# Substitutions in a minibinder against Helicobacter mustelae MarR

The target is the putative transcriptional regulator MarR from Helicobacter mustelae.

Target sequence: MEQSHTQESIAVLENNDIIKKIFAIEKKVRAIIVESLRQFDIGFEQAKLLMILEAHEQKSKEAIHAKRIAEILCKDKTTISRAIQVLEGKGLILCQKGSGDKRAIEISLTKEGKRLVGIVYNVKIHHIQKFHQHFTQEEKENLTRLLSHLLEILE

Starting binder sequence: MESIEEIIKRIGKKAGFPDSVEEIVKLNVEAYEEVEKVYGELLDPDELLDEFRRLLNEYLMEQWKKADEQ

Predicted structure:
Amino acid sequence: MEQSHTQESIAVLENNDIIKKIFAIEKKVRAIIVESLRQFDIGFEQAKLLMILEAHEQKSKEAIHAKRIAEILCKDKTTISRAIQVLEGKGLILCQKGSGDKRAIEISLTKEGKRLVGIVYNVKIHHIQKFHQHFTQEEKENLTRLLSHLLEILE
Amino acid sequence: MESIEEIIKRIGKKAGFPDSVEEIVKLNVEAYEEVEKVYGELLDPDELLDEFRRLLNEYLMEQWKKADEQ
Repeated sequence: MEQSHTQESIAVLENNDIIKKIFAIEKKVRAIIVESLRQFDIGFEQAKLLMILEAHEQKSKEAIHAKRIAEILCKDKTTISRAIQVLEGKGLILCQKGSGDKRAIEISLTKEGKRLVGIVYNVKIHHIQKFHQHFTQEEKENLTRLLSHLLEILE
Repeated sequence: MESIEEIIKRIGKKAGFPDSVEEIVKLNVEAYEEVEKVYGELLDPDELLDEFRRLLNEYLMEQWKKADEQ
């Protein structure tokens, strides 16, 4: 019983049109985000960091720690530290020692950082509107359910 | 004196229908430059940015809604 499921999982992963389409979609979404901020010389990792900060600040007045951002992005500390240095040097984020844990670095958006996130948001909403135009509510719910299930299978 | 909304509409009319990443970004950048030129020393910077983001989003949504209805 368990061996049969393992064989089917391997077959699904090999030359699978669903997996190929997921990769193609991810590539297109990444390109859209990068293009949104290209004139500002901001790469994908930097843009993702800015978007995480915006999302956090919508939910909380407290600054977020660099460690927490690294956890969210599933990236090592060095990769996040480089993105932070670039964004701070461009005046898009502010880095401060935490009031509670003085060894922790707290990060927040500057006005200019919020400005650039707004550009990405305009582009994202356009693509979300196109998605809504082409799919019924039922189709969107089914797609979300199936993708969530696929994520659970892949661990 | 043009309101923020009127500036956005004027710049958007010149830019045409915002249907690509490049067009959306260009509209945002050009409109904000003009809004900041007019209001940058008159309004609190954070309030200006928040209001601009809100009004531009409303303008874009209205444009895309009109196109969808045709």

All structures and outcomes here are computed predictions, untested by experiment.

## Ile24→Trp

Predicted binding with Ile24→Trp worsens sharply compared with the starting design. Ile24, on the binder's second helix, rests against the target's Asn122, Val123 and His126. With tryptophan there, the binder can no longer be placed reliably, probably because the indole is too large for the space.

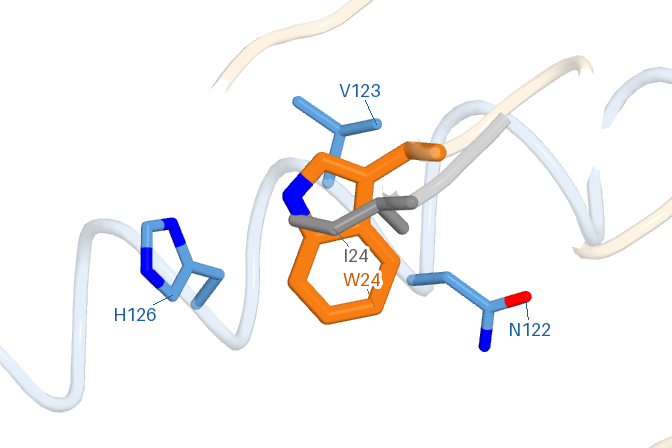
Ile24→Trp laid onto the earlier pose, with the old side chain gray, the new one orange, and target Asn122, Val123 and His126 blue. Throughout, dashed lines are the polar contacts of just the one model drawn; a bond that most other predictions lack is treated as absent in the text.

## Val29→Ala

Val29→Ala is computed to be highly unfavorable against this target. Val29, also on helix 2, only grazes the target's Gln39, Phe40, Arg115 and Ile119, yet the alanine variant has no dependable binding mode. Such light contacts hardly explain the loss, though valine may fill space that supports the neighboring packing.

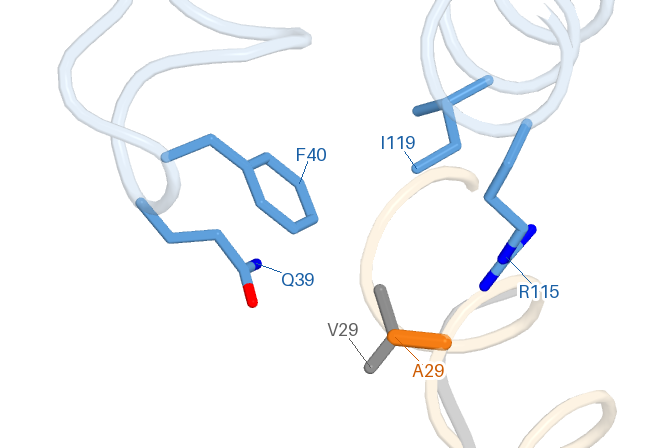
Val29→Ala laid onto the earlier pose, with target Gln39, Phe40, Arg115 and Ile119.

## Ile24→Leu

Against the starting design, Ile24→Leu is predicted to give a much poorer binder. Leucine still meets the target's Val123 and His126, but both it and binder Leu60 lose touch with target Asn122. A new salt bridge from binder Asp46 to target Lys114 does not compensate. Since leucine and isoleucine are the same size, this site seems sensitive to where the side chain branches.

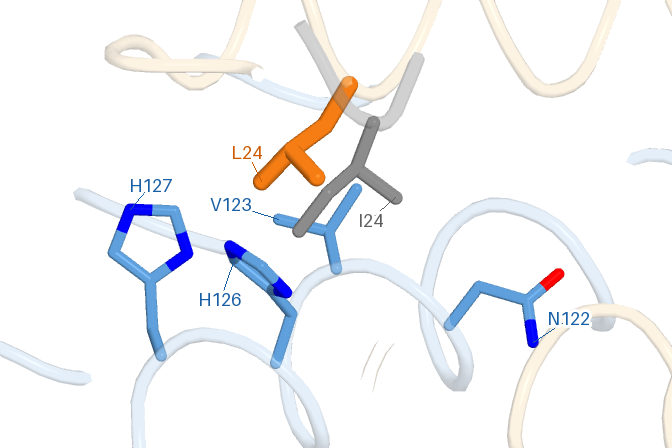
Ile24→Leu with target Asn122, Val123, His126 and His127.

## Asn28→Phe

The binder with Asn28→Phe is expected to fall far short of the starting design. From helix 2, Asn28 hydrogen-bonds to the target's Arg115 and Asn122 while leaning on Ile119. Phenylalanine adds bulk and can make neither bond, which may be why no convincing complex emerges.

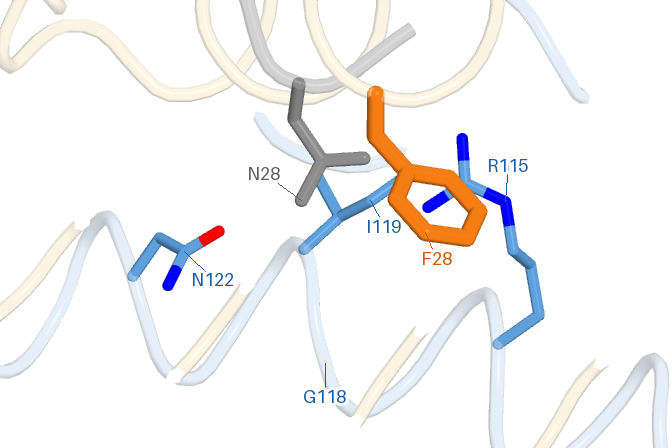
Asn28→Phe laid onto the earlier pose, with target Arg115, Gly118, Ile119 and Asn122.

## Val25→Asn

Basically, Val25→Asn pushes predicted binding steeply downward. Val25 on helix 2 sits against the target's Ser36 and Ile119, whereas the asparagine variant finds no well-defined position on the target. Burying an amide costs its hydrogen bonds to water, and this patch probably offers too little in return.

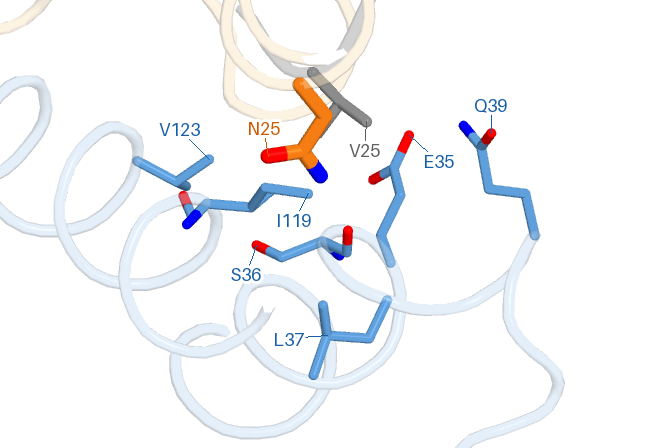
Val25→Asn laid onto the earlier pose, with target residues including Ser36, Ile119 and Val123.

## Asn28→Ser

Asn28→Ser makes modelled binding much weaker. The binder adopts a different pose, in which serine touches target Asn122 and hydrogen-bonds to His126, replacing asparagine's bonds to Arg115 and Asn122. With both a large nonpolar and a small polar replacement faring badly, the position appears to need asparagine's combination of reach and hydrogen bonding.

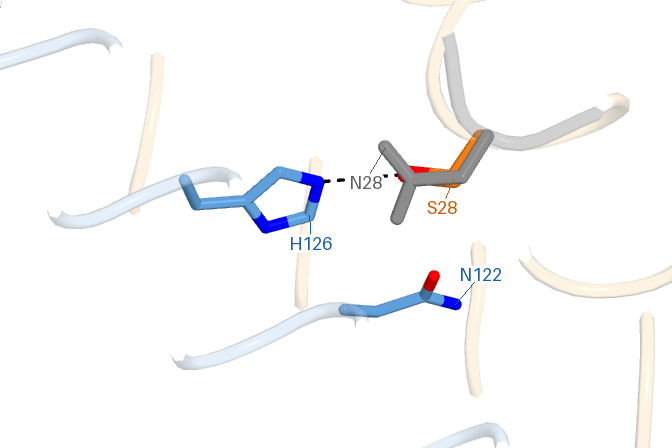
Asn28→Ser with the old binder laid onto the new pose, beside target Asn122 and His126.

## Ile24→Gln

With Ile24→Gln, computed binding deteriorates badly. The binder again sits differently: glutamine leaves isoleucine's site around target Val123, lies against Gly118 and hydrogen-bonds to the backbone of Arg115 and Ile119. New hydrogen bonds are little comfort when the original fit is gone. All three replacements suggest that this site favors isoleucine's particular hydrophobic shape.

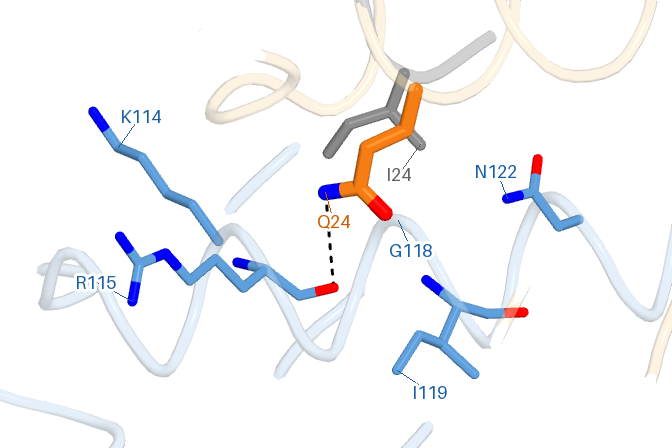
Ile24→Gln with the old binder laid onto the new pose, near target Arg115, Gly118 and Ile119.

## Trp64→His

For this target, Trp64→His is predicted to be unfavorable. Trp64, on the binder's third helix, covers the target's Ile125 and His126. Histidine keeps His126, reaches Gln129 and Lys130, and hydrogen-bonds to Gln133, but gives up Ile125. The indole's broad hydrophobic face is probably worth more than these polar contacts.

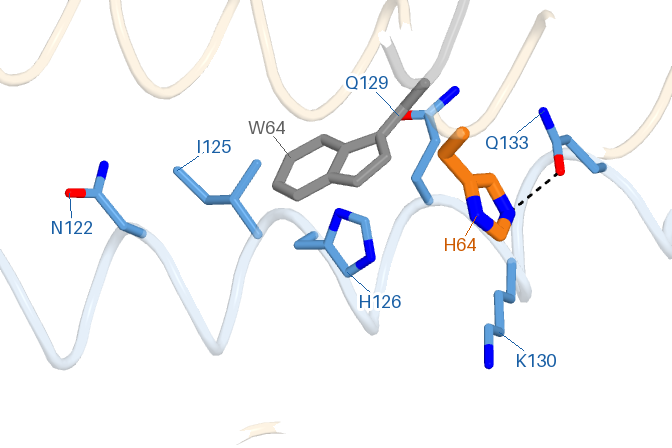
Trp64→His with target residues including Ile125, His126, Gln129 and Gln133.

## Asp68→Ser

Relative to the starting design, Asp68→Ser is expected to leave binding essentially unchanged. Asp68, near the end of helix 3, lies against target Gln133, which serine only brushes. That peripheral contact seems to contribute little, and the substitution is not kept.

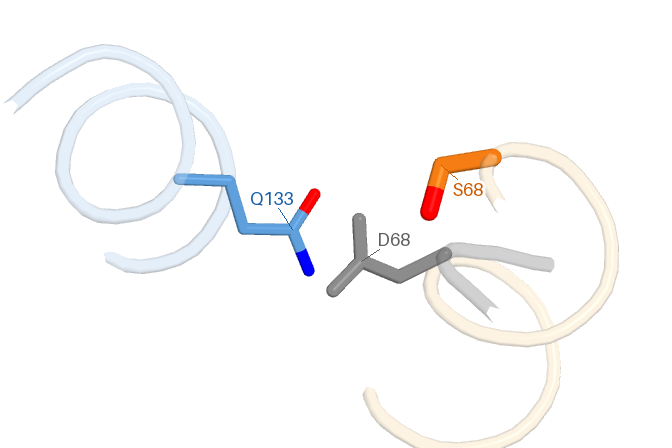
Asp68→Ser beside target Gln133.

## Leu49→Trp

In the prediction, the Leu49→Trp variant underperforms the starting design by a wide margin. Both side chains extend from helix 3 to the target's Lys114 and Arg115, but the surroundings change. Binder Arg53 loses its salt bridge to target Glu54 and its hydrogen bond to the Lys114 backbone, bonding instead to Asn122 and the Gly118 backbone. Binder Pro45 leaves target Lys111, while binder Val21 picks up target Ser36. The larger ring seems to fit only at its neighbors' expense.

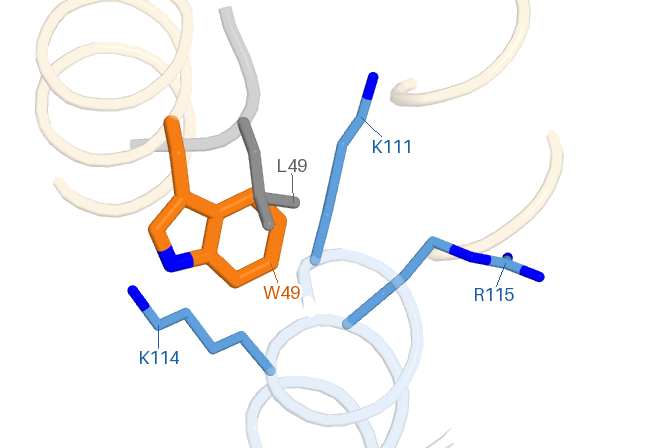
Leu49→Trp with target Lys111, Lys114 and Arg115.

## Trp64→Thr

In short, Trp64→Thr moves computed binding downward. Threonine contacts target Gln129 in place of Ile125 and His126, and farther off binder Val21 gains target Ile32. Like histidine, threonine leaves Ile125 uncovered, which supports the idea that tryptophan's breadth matters here.

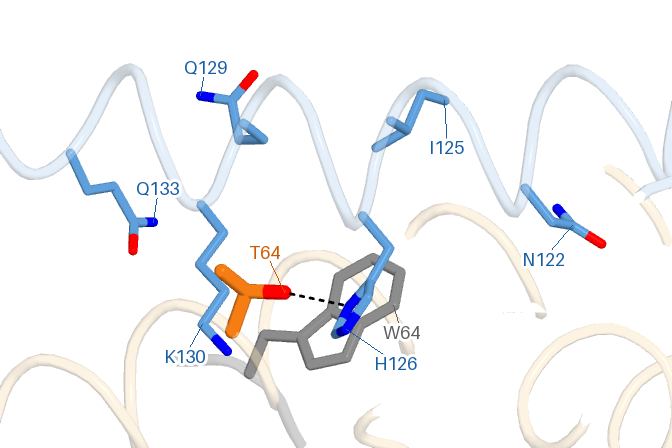
Trp64→Thr with target residues including Ile125, His126 and Gln129.

## Pro45→Trp

Pro45→Trp makes predicted binding weaker. Pro45, at the start of helix 3, touches target Lys111. Tryptophan keeps that contact and adds target Lys114, which also forms a salt bridge with binder Asp46. These gains do not explain the decline; perhaps proline's rigidity helps set up the helix's first turn.

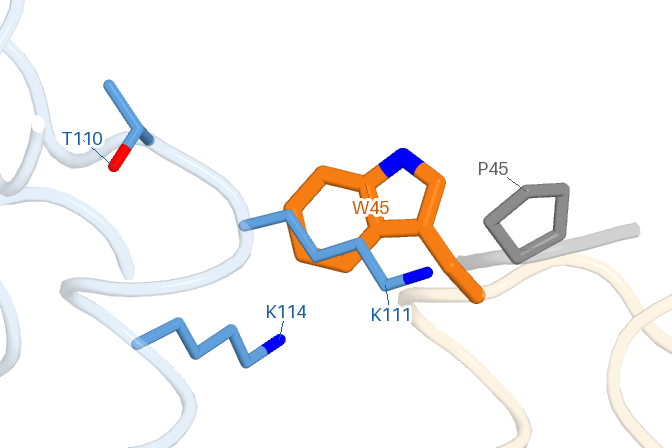
Pro45→Trp with target Thr110, Lys111 and Lys114.

## Met61→Gln

Modelled binding improves with Met61→Gln. Met61 on helix 3 only skims the target's Ile125 and Gln129, whereas glutamine settles against Ile125. It may suit this edge of the interface because its methylenes can pack while its amide stays in water. This variant becomes the best design so far.

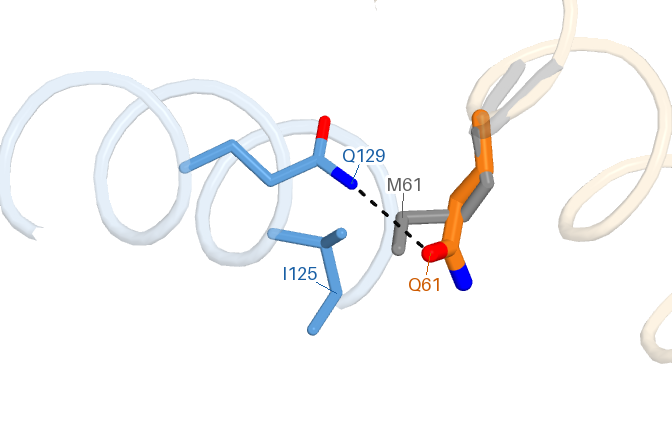
Met61→Gln with target Ile125 and Gln129.

## Glu23→Ser

Added to the Gln61 design, Glu23→Ser is computed to be favorable. Neither residue at this helix 2 position makes a lasting contact with the target, and binder Gln61 actually loses its packing against target Ile125. The contacts offer no explanation, although an indirect effect on the binder's charge or conformation is possible. The best design so far now carries both Ser23 and Gln61.

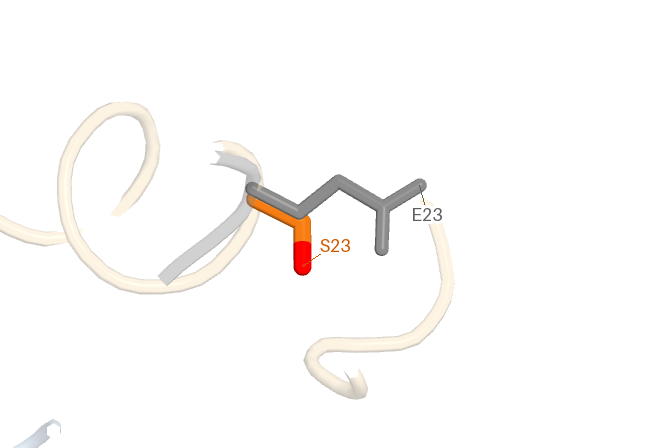
Glu23→Ser, with no target residue close enough to be drawn.

## Val21→Gln

Against the best design so far, Val21→Gln is predicted to yield a poorer binder. Val21 on helix 2 nestles against the target's Glu35 and Val123. Glutamine retains both, and also touches Ile32 and hydrogen-bonds to its backbone. The contacts alone would not suggest a loss, but desolvating and ordering a long polar side chain may cost more than that bond repays.

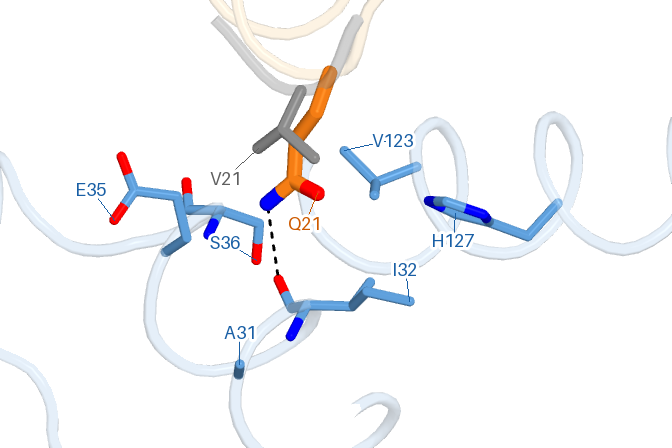
Val21→Gln with target residues including Ile32, Glu35 and Val123.

## Leu43→Met

The binder with Leu43→Met roughly matches the best design so far in predicted binding. This loop position has no persistent contact with the target as either leucine or methionine, so a conservative hydrophobic exchange plausibly matters little. Leucine stays.

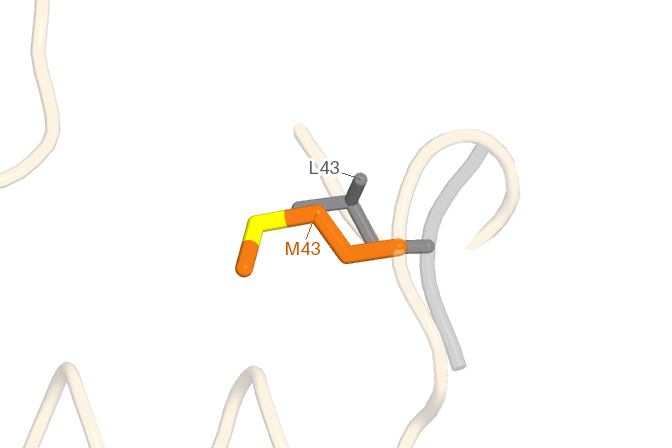
Leu43→Met, with no target residue near enough to show.

## Leu49→Tyr

Leu49→Tyr drives expected binding far downward. In the best design so far, Leu49 lies against the target's Lys111, Lys114 and Arg115. Tyrosine keeps the last two and hydrogen-bonds to the Lys114 backbone, while binder Arg53 loses its own bond to that backbone and its contact with target Gly118. As with tryptophan, an aromatic ring here appears to disturb Arg53.

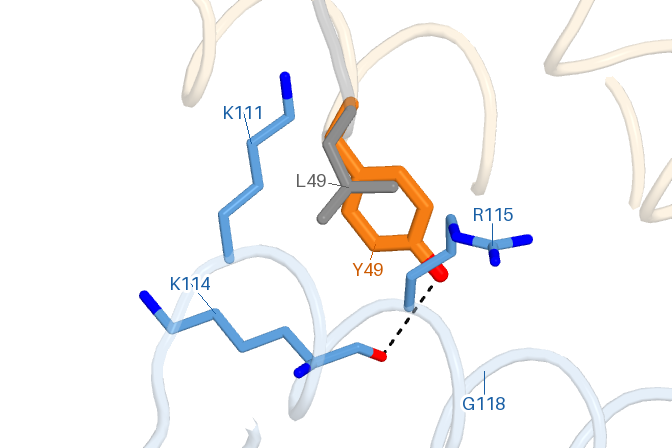
Leu49→Tyr with target Lys111, Lys114, Arg115 and Gly118.

## Phe17→Val

Phe17→Val makes no appreciable difference to computed binding. Neither side chain at this binder loop position steadily engages the target. Binder Gln61 regains its contact with target Ile125 without evident benefit, another hint that this contact is not decisive. Phenylalanine is retained.

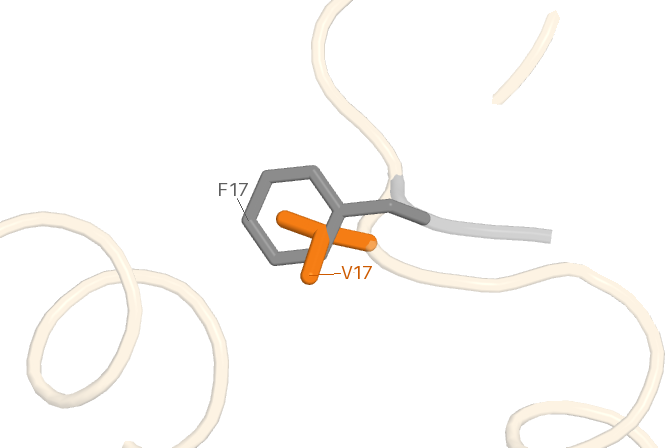
Phe17→Val, with no target residue within drawing distance.

## The final design: Glu23→Ser/Met61→Gln

The best design overall is Glu23→Ser/Met61→Gln. It is predicted to bind far better than the starting design, and its interface is modelled with confidence.

Final binder sequence: MESIEEIIKRIGKKAGFPDSVESIVKLNVEAYEEVEKVYGELLDPDELLDEFRRLLNEYLQEQWKKADEQ

Most of the original contacts survive. Binder Glu36 now forms a salt bridge with target Lys111, binder Trp64 extends to target Gln129, and binder Asp68 hydrogen-bonds to target Gln133. Binder Leu49 also reaches target Lys111, while binder Asn28 no longer bonds to target Arg115. Neither substituted residue contacts the target steadily, so their benefit is probably indirect.

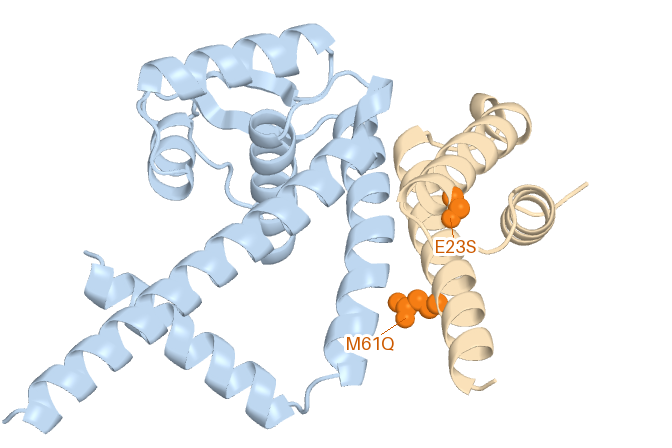
The whole final complex, with the target pale blue, the binder pale orange and the Glu23→Ser/Met61→Gln side chains as orange spheres.

## What this target wants from a binder

The predictions favor two binder helices fitted closely along the target's helical stretch from Lys111 to Gln133. On helix 2, they favor compact, β-branched hydrophobic residues: Val21, Ile24 and Val25 against the surface around target Ile119 and Val123, with Val29 alongside. Position 28 does best as asparagine, hydrogen-bonded to target Asn122. Binder Tyr32 and Glu36 supply polar partners for target Lys111, though neither was varied.

On helix 3, the preference is for proline at 45, leucine at 49 and a broad tryptophan at 64 over target Ile125 and His126. Binder Arg53, which links target Glu54 to the Lys114 backbone, and binder Leu60, against target Asn122, were not varied either, but losing their contacts accompanies large predicted declines. Ser23 and Gln61 are favored, while positions 17, 43 and 68 each tolerate the one substitution tried.

The predictions argue against polar side chains at binder positions 21, 24 and 25, aromatic bulk at 24, 28, 45 and 49, and smaller residues at 28, 29 and 64. Even leucine is a poor stand-in for Ile24. They favor preserving the existing fit over adding a hydrogen bond or salt bridge that comes with disturbing it.